The target is a nuclear transport factor 2 family protein from Rhodococcus, or possibly one domain of it: MTNVMSNLTTTEEQIQWLTDRAQIHDLVLQYARTADTKDYQGYANLFTDDGRILWPHGQIDKKDIARSIAVILGPFERTHHLFANIGIEIEGDVARSNHYLQAVHVESAENSGDHADIGGWYNNHYRRTPDGWKIVSVELNFIWSGGSEFNPGNPAQ

The starting binder is a nanobody, numbered sequentially along its chain: DVQLVESGGGLVQPGGSLRLSCAASGDIRMVLIMGWYRQAPGKQRELVATIGVLGAKYYADSVKGRFTISRDNAKNTVYLQMNSLRPEDTAVYYCNAEAVRRSEPAGDYWGQGTLVTVSS

Structure prediction before any mutation:
């Protein structure tokens, strides 16, 4: 099977596809940046109003995304989300992506050799909105975890 | 709504072991963090241990090395394995969870407590 772009017949369609792909790729990057810079409201703003995060045994709806990510990631002084192997499929005003994740969680910068790590991949869905492309859902599929077991700060007060 | 049900308390001799369990049920989209607090007679409630959904753990200094917290995300259940128990561990142990709900704001929930008595 050859390039998906080979199904497009006009230059205008090809340019639209490239532009859409670039915007969706930027959402994947902003997802990592907002998380790693502790901009949890910016993280939540990447999602549509009906957006959600899917976990193997739960989900987080848009209204709770910023708070929930703050609770989950906040105990770590630093995090480092790396995405690769990014595939994007676009059909009209909807799209989906698959990409690999390696995420490093560092409790204290003074002891950065002690970190806990997750590897997996995302299956995401996107929608074109009046404000541009937005994330409709993320689904994280865990493959592995490892690294240090440690006592991060007091996450519950 | 959300209910937390503790079990596993009881009477045990010094040096003994107990395992506490707490299951969260009800209108739950996700449990973000679970933990254990305790309150001895005449004292303030104190944090014992917490565990986040990513597995990050916290222990009070007084229980490090003796207590182990764990959770089962599929069952929304937290466990506290208490070993080498001492009389000063005698308290009512309370389960705590922060949970995301379907239609209401996320919130902080408490169980009714389970009594642990360590006495010869």
């Amino acid at each position: 099977m050859t390039n998906v772009m080979s199904n497009l017949t006009t230059t205008e369609e090809q340019i639209q596809w490239l532009t859409d792909r670039a915007q969706i790729h930027d959402l994947v990057l902003q997802y990592a940046r907002t998380a790693d810079t502790k901009d949890y409201q910016g993280y939540a703003n990447l999602f549509t109003d009906d957006g959600r995060i899917l976990w193997p045994h739960g989900q987080i709806d848009k209204k709770d995304i910023a708070r929930s990510i703050a609770v989950i990631l906040g105990p770590f002084e630093r995090t480092h989300h790396l995405f690769a192997n990014i595939g994007i499929e676009i059909e009209g005003d909807v799209a989906r992506s698959n990409h690999y994740l390696q995420a490093v969680h560092v409790e204290s910068a003074e002891n950065s050799g002690d970190h806990a790590d997750i590897g997996g991949w995302y299956n995401n869905h996107y929608r074109r909105t009046p404000d541009g492309w937005k994330i409709v859902s993320v689904e994280l599929n865990f493959i592995w975890s490892g690294g240090s077991e440690f006592n991060p700060g007091n996450p519950a007060q | 709504d959300v209910q937390l049900v503790e079990s596993g308390g009881g009477l045990v001799q010094p040096g003994g072991s107990l395992r506490l369990s707490c299951a969260a049920s009800g209108d739950i989209r996700m449990v973000l963090i679970m933990g254990w607090y305790r309150q001895a007679p005449g004292k303030q409630r104190e944090l014992v241990a917490t565990i986040g959904v990513l597995g990050a753990k916290y222990y009070a200094d007084s229980v490090k090395g003796r207590f182990t917290i764990s959770r089962d995300n599929a069952k929304n259940t937290v466990y506290l394995q208490m070993n080498s128990l001492r009389p000063e561990d005698t308290a009512v142990y309370y389960c705590n969870a922060e949970a995301v709900r379907r239609s209401e704001p996320a919130g902080d929930y408490w169980g009714q407590g389970t009594l642990v008595t360590v006495s010869s």

On the target, the site combines a helix bearing Arg67, Val71 and Ile72, strands bearing Trp55, Gln59 and Ile60, and loops bearing Phe76 and Glu149. The binder's CDR1 and CDR2 cover the hydrophobic residues, while CDR3 meets the helix's charged end. Every structure and binding outcome here is computed, not measured.

## Variant 1

What do Thr50Ile and Leu54Phe do in CDR2?

Result: They are predicted to diminish binding. Phe54 keeps leucine's contacts with target Trp55 and Ile72 and adds Ile118 and Leu140. However, Ile50 finds no steady partner, and binder Arg101 loses its hydrogen bond to target Lys63. Extra hydrophobic contact evidently guarantees nothing.

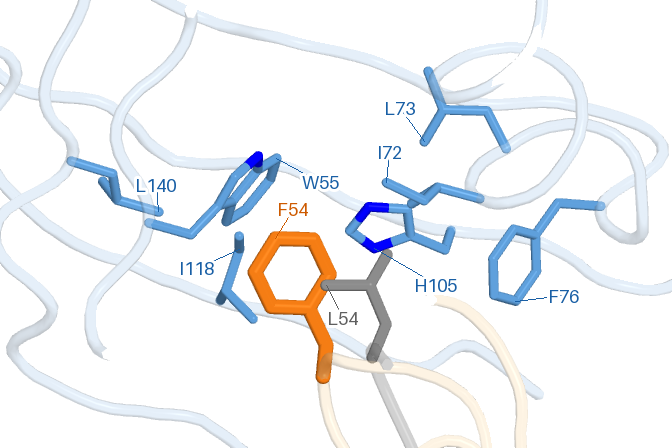
Leu54Phe beside target Trp55, Ile72 and Ile118, with the old side chain gray, the new one orange and target residues blue. These views use one predicted model apiece and draw its polar contacts as dashes; the discussion ignores those that don't recur across predictions.

## Variant 2

How do Ile33Arg in CDR1 and Ala106Gly in CDR3 fare?

Result: The variant is a much poorer predicted binder, with no reliable pose. Ile33 lay against target Val71, and Ala106 against target Arg67. A long cation may suit the valine badly, or glycine may loosen CDR3.

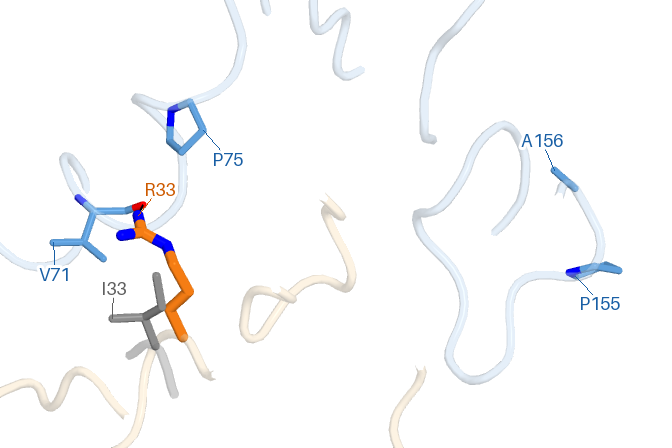
Ile33Arg near target Val71 and Pro75.

## Variant 3

What happens with Arg29Asp in CDR1 and Lys57Leu in CDR2?

Result: Predicted binding is essentially unchanged. Salt bridges to target Asp61 and Glu149 disappear, and Asp29 even faces a like charge. Its backbone still hydrogen-bonds to target Gln59, and Leu57 rests on target Glu149, so neither bridge seems essential.

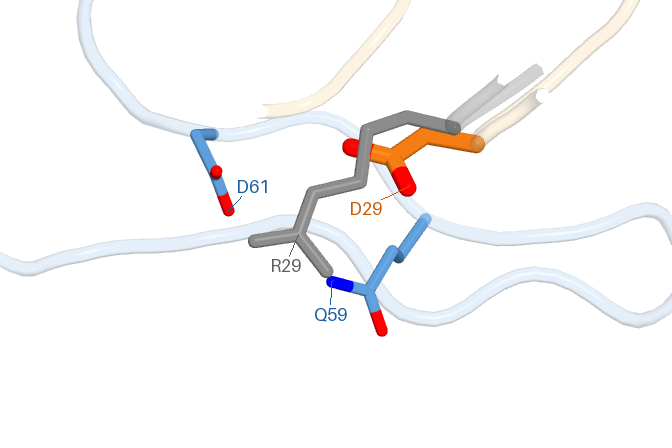
Arg29Asp with target Gln59 and Asp61.

## Variant 4

What comes of combining Met30Leu, Leu54Trp and Ala106Arg across the CDRs?

Result: Predicted binding diminishes sharply, and no dependable pose emerges. Met30 and Leu54 both sat against target Trp55. Tryptophan could overfill that space, or Arg106 could repel target Arg67.

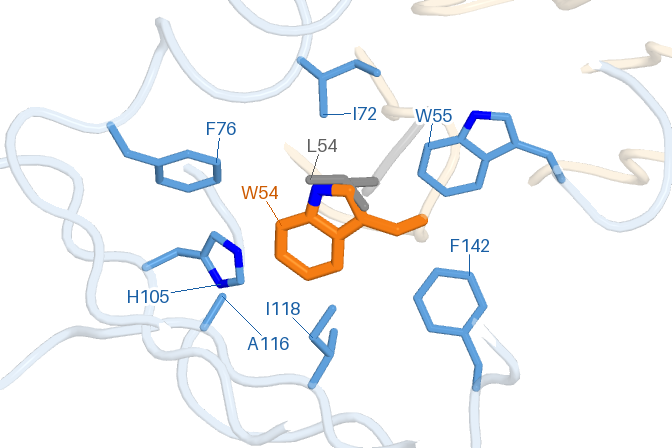
Leu54Trp among target Trp55, Ile72 and Phe142.

## Variant 5

How does the interface respond to Leu32Phe, Lys57Arg and Gly107Leu?

Result: This is a far poorer predicted binder that cannot be placed with confidence. Leu32 nestled against target Ser68, Val71 and Ile72, where a rigid ring may not fit. Arg57 preserves the charge, but Leu107 adds bulk near target Arg67, another possible cause.

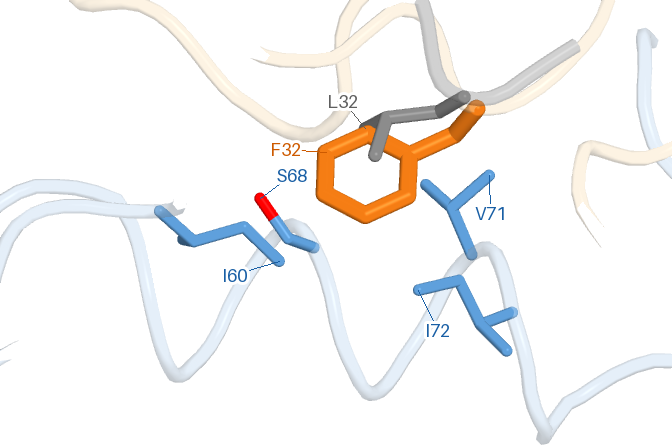
Leu32Phe near target Ser68, Val71 and Ile72, with the variant laid onto the earlier pose.

## Variant 6

And if Leu32Phe is paired with Tyr58Phe in CDR2?

Result: Binding is again predicted to diminish greatly, leaving the pose uncertain. Tyr58 only grazed the target's Asn151 loop, which makes the closely packed position 32 the likelier cause.

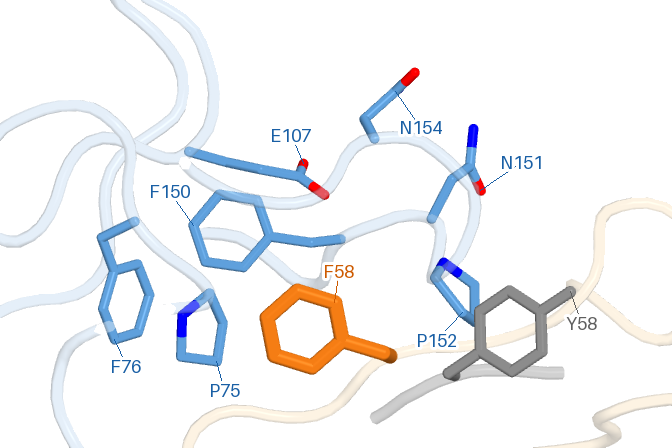
Tyr58Phe near target Phe76, Phe150 and Pro152.

## Variant 7

What about Leu32Pro in CDR1 with Glu98Ile in CDR3?

Result: The pair gives a much poorer predicted binder without a credible pose. Proline shortens the side chain facing the target helix and constrains the backbone. Isoleucine cannot replace Glu98's salt bridge to target Arg67. Either could be responsible.

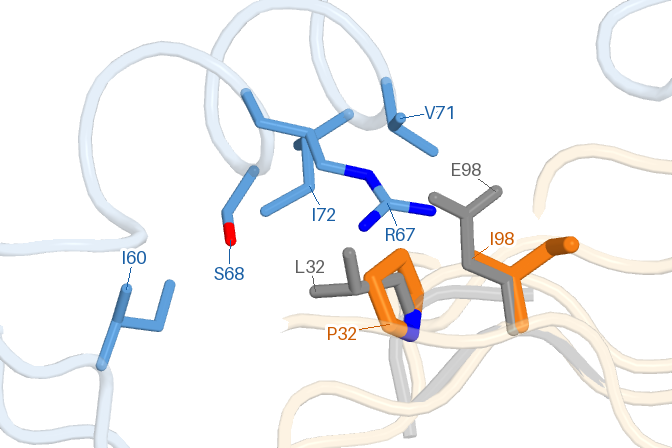
Leu32Pro and Glu98Ile by target Arg67, Val71 and Ile72, with the variant laid onto the earlier pose.

## Variant 8

Do Ile33His in CDR1 and Tyr59Leu in CDR2 change the picture?

Result: Predicted binding holds about level. His33 loosens the contact with target Val71, Leu59 skims target Asn151 as tyrosine did, and binder Tyr58 picks up target Gly153. Close packing at 33 appears dispensable.

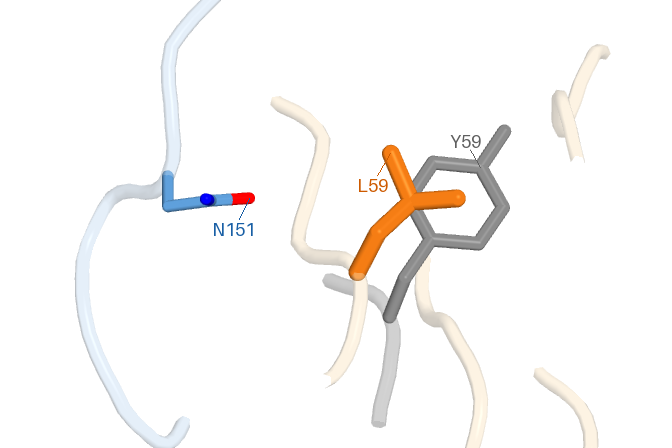
Tyr59Leu beside target Asn151.

## Variant 9

What follows from Met30Ile and Lys57Ile?

Result: They make a poorer predicted binder. Ile30 retains target Trp55 and Ile60 and adds Gly58, while Ile57 gives up the salt bridge to target Glu149. Binder Arg101 and Glu104 both lose hydrogen bonds to target Lys63. Since variant 3 tolerated losing that bridge, branching close to the backbone may be the difficulty.

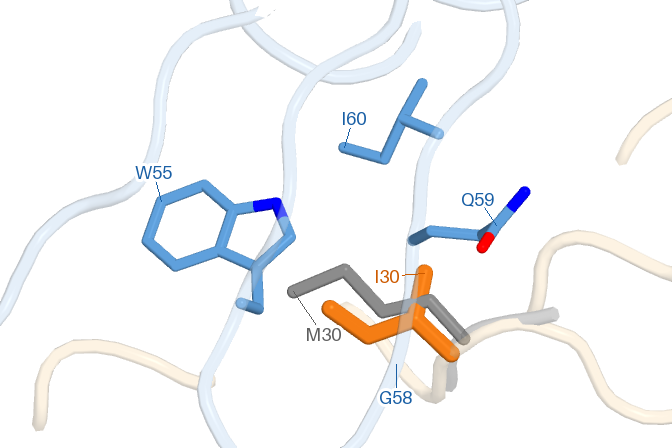
Met30Ile against target Trp55, Gly58 and Ile60.

## Variant 10

Where do Arg29Ser, Val100Ile and Ala106Asp lead?

Result: They are predicted to diminish binding, and the pose shifts. Asp106 forms a salt bridge with target Arg67, and Ile100 moves from target Asp64 to Arg67. But Ser29 lacks the backbone bond to target Gln59, and binder Met30 and Leu54 both leave target Trp55, probably a costly trade.

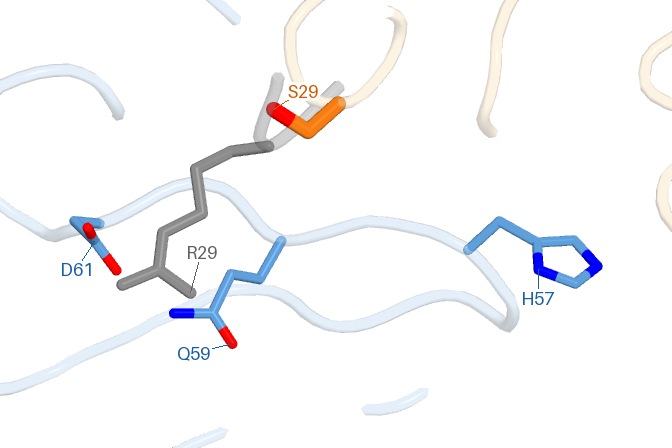
Arg29Ser near target His57, Gln59 and Asp61.

## Variant 11

How does CDR3 take Val100Tyr and Ala106Glu?

Result: Predicted binding falls steeply, with no trustworthy pose. Val100 and Ala106 lay against target Asp64 and Arg67, respectively. Glutamate complements arginine's charge, but both replacements are larger and may crowd the helix.

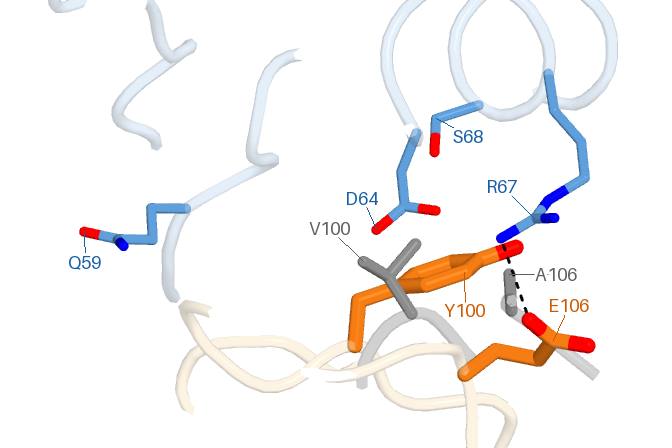
Val100Tyr and Ala106Glu by target Asp64 and Arg67.

## Variant 12

What does Arg29Ser do alongside Glu104Gly in CDR3?

Result: The pair is predicted to boost binding and becomes the current lead. Ser29 gives up the salt bridge to target Asp61, but keeps the backbone pairing with target Gln59 and adds another hydrogen bond to that backbone. Gly104 still bonds to target Lys63, although binder Arg101 no longer does. Serine's effect may depend on the pose holding, which it did not in variant 10.

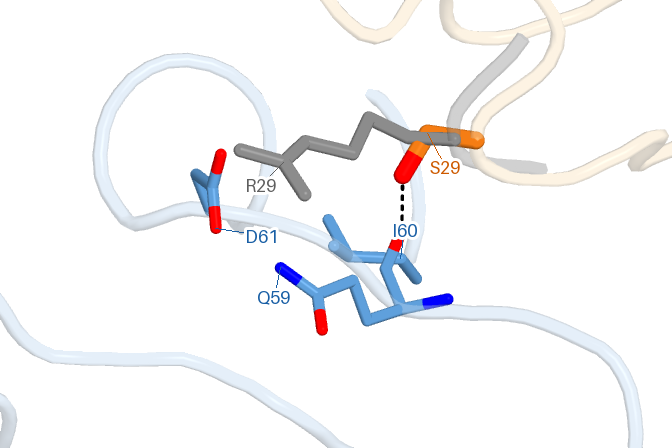
Arg29Ser beside target Gln59, Ile60 and Asp61.

## Variant 13

On this lead, what is the effect of Leu32Met, Tyr58Met and Ala106Lys?

Result: The variant is a far poorer predicted binder, and its placement is unresolved. Methionine changes the fit at the target helix, the ring against target Asn151 and Pro152 goes, and lysine brings positive charge toward target Arg67. The contributions cannot be separated.

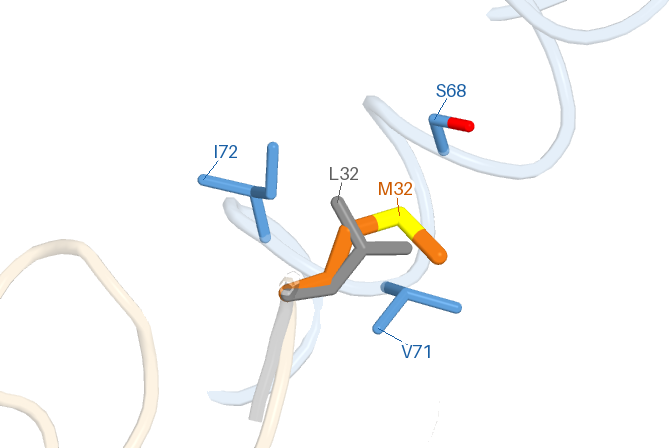
Leu32Met at target Ser68, Val71 and Ile72.

## Variant 14

What do Tyr58Gly and Tyr59Lys bring to CDR2?

Result: Predicted binding stays much the same despite a shifted pose, and the current lead stands. Gly58 surrenders tyrosine's packing on target Asn151 and Pro152. Lys59 adds a salt bridge to target Glu149 and a backbone bond to target Phe150, perhaps compensating.

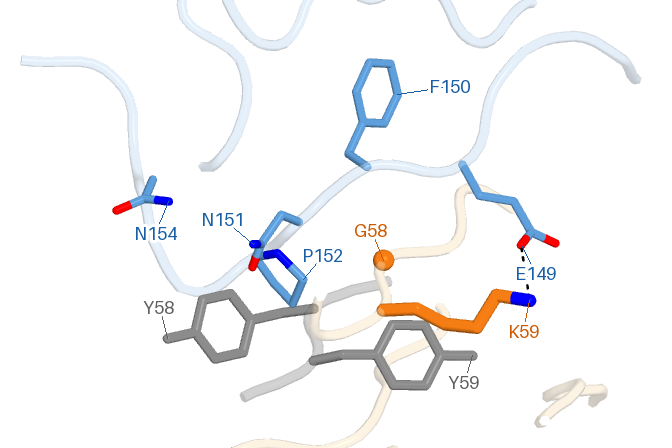
Tyr58Gly and Tyr59Lys along target Glu149, Phe150 and Pro152.

## Variant 15

How do Met30Leu and Tyr58Phe behave together?

Result: They give a better predicted binder, now the current lead. Leu30 keeps methionine's contacts with target Trp55 and Ile60. Phe58 moves from target Asn151 and Pro152 to Pro75, Phe76, Glu107 and Phe150. Shedding the hydroxyl plausibly lets the ring settle into this largely nonpolar patch. Both mutations appeared in variants 4 and 6, one in each, so their companions probably caused those losses.

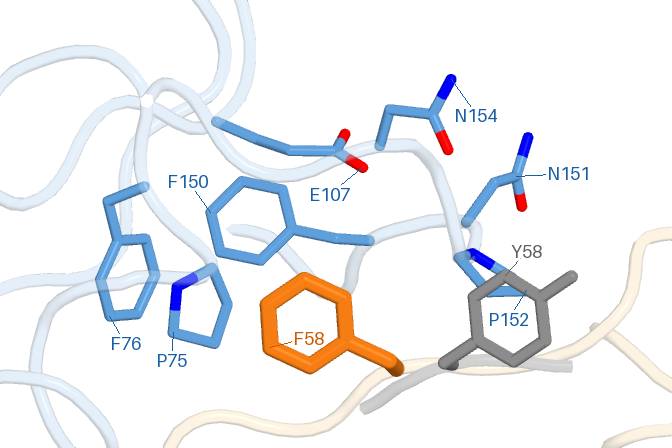
Tyr58Phe among target Pro75, Phe76, Glu107 and Phe150.

## Variant 16

What happens with Leu30Val, Phe58Tyr and Gly104Ala?

Result: They are predicted to diminish binding greatly. Tyr58 keeps target Phe150 and touches Pro152, but leaves Pro75, Phe76 and Glu107. Val30 still contacts target Trp55 and Ile60, yet neighboring Ser29 loses its backbone pairing with target Gln59. Ala104, like glycine, only brushes target Lys63. Binder Lys57 regains its salt bridge to target Glu149, apparently too little to compensate.

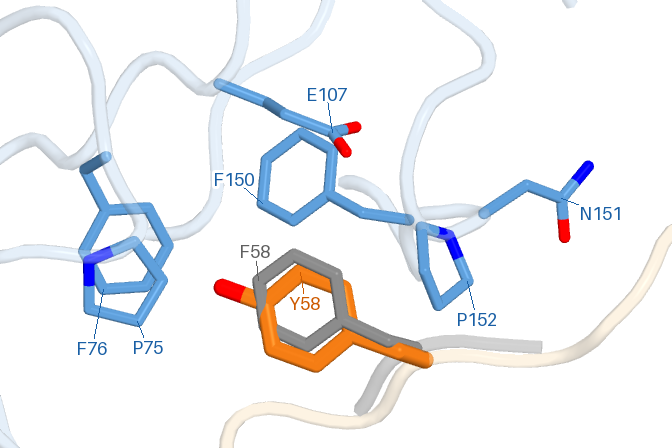
Phe58Tyr near target Phe76, Phe150 and Pro152.

## Variant 17

What do Ile33Glu, Val53Ile and Glu98Asp do across the CDRs?

Result: They are predicted to boost binding and carry forward. Glu33 lets go of target Val71, Ile53 keeps target Trp55 and Ile72, and Asp98 preserves the salt bridge to target Arg67. Binder Leu30 and Phe58 gain target Gly58 and Pro152, respectively, while binder Ala106 loses its hydrogen bond to target Arg67. The larger Ile53 may fit more snugly, but the contacts do not clearly explain the gain.

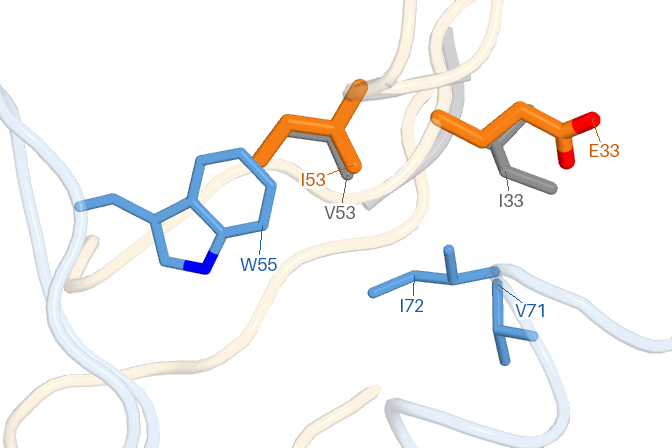
Val53Ile and Ile33Glu near target Trp55, Val71 and Ile72.

## The resulting design

The best design carries Arg29Ser, Met30Leu, Ile33Glu, Val53Ile, Tyr58Phe, Glu98Asp and Glu104Gly. It is a far better predicted binder than the start, with a confidently modelled interface.

Its sequence is: DVQLVESGGGLVQPGGSLRLSCAASGDISLVLEMGWYRQAPGKQRELVATIGILGAKFYADSVKGRFTISRDNAKNTVYLQMNSLRPEDTAVYYCNADAVRRSGPAGDYWGQGTLVTVSS

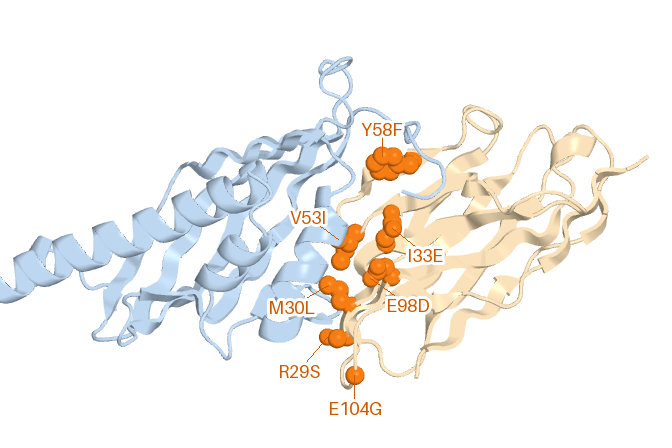
The final complex, with the target pale blue, the binder pale orange and side chains differing from the start as orange spheres.

## What the target wants

The predictions favor medium-sized aliphatic side chains at the center: binder Leu30, Ile53 and Leu54 around target Trp55, and Leu32 against target Val71 and Ile72. They also favor binder Phe58 beside target Phe76 and Phe150. Around these, they favor binder Ser29 bonded to the backbone of target Gln59, an acid at binder 98 for target Arg67, and compact Val100 and Ala106 along the helix. Binder positions 33 and 59 are more forgiving, and the starting salt bridges from 29 and 57 seem optional.

The predictions argue against replacing binder Leu32 or Ala106, placing aromatics at 54, or using isoleucine or valine at 30. Every such variant is a poorer predicted binder, though each carries other mutations, so these cautions remain inferences.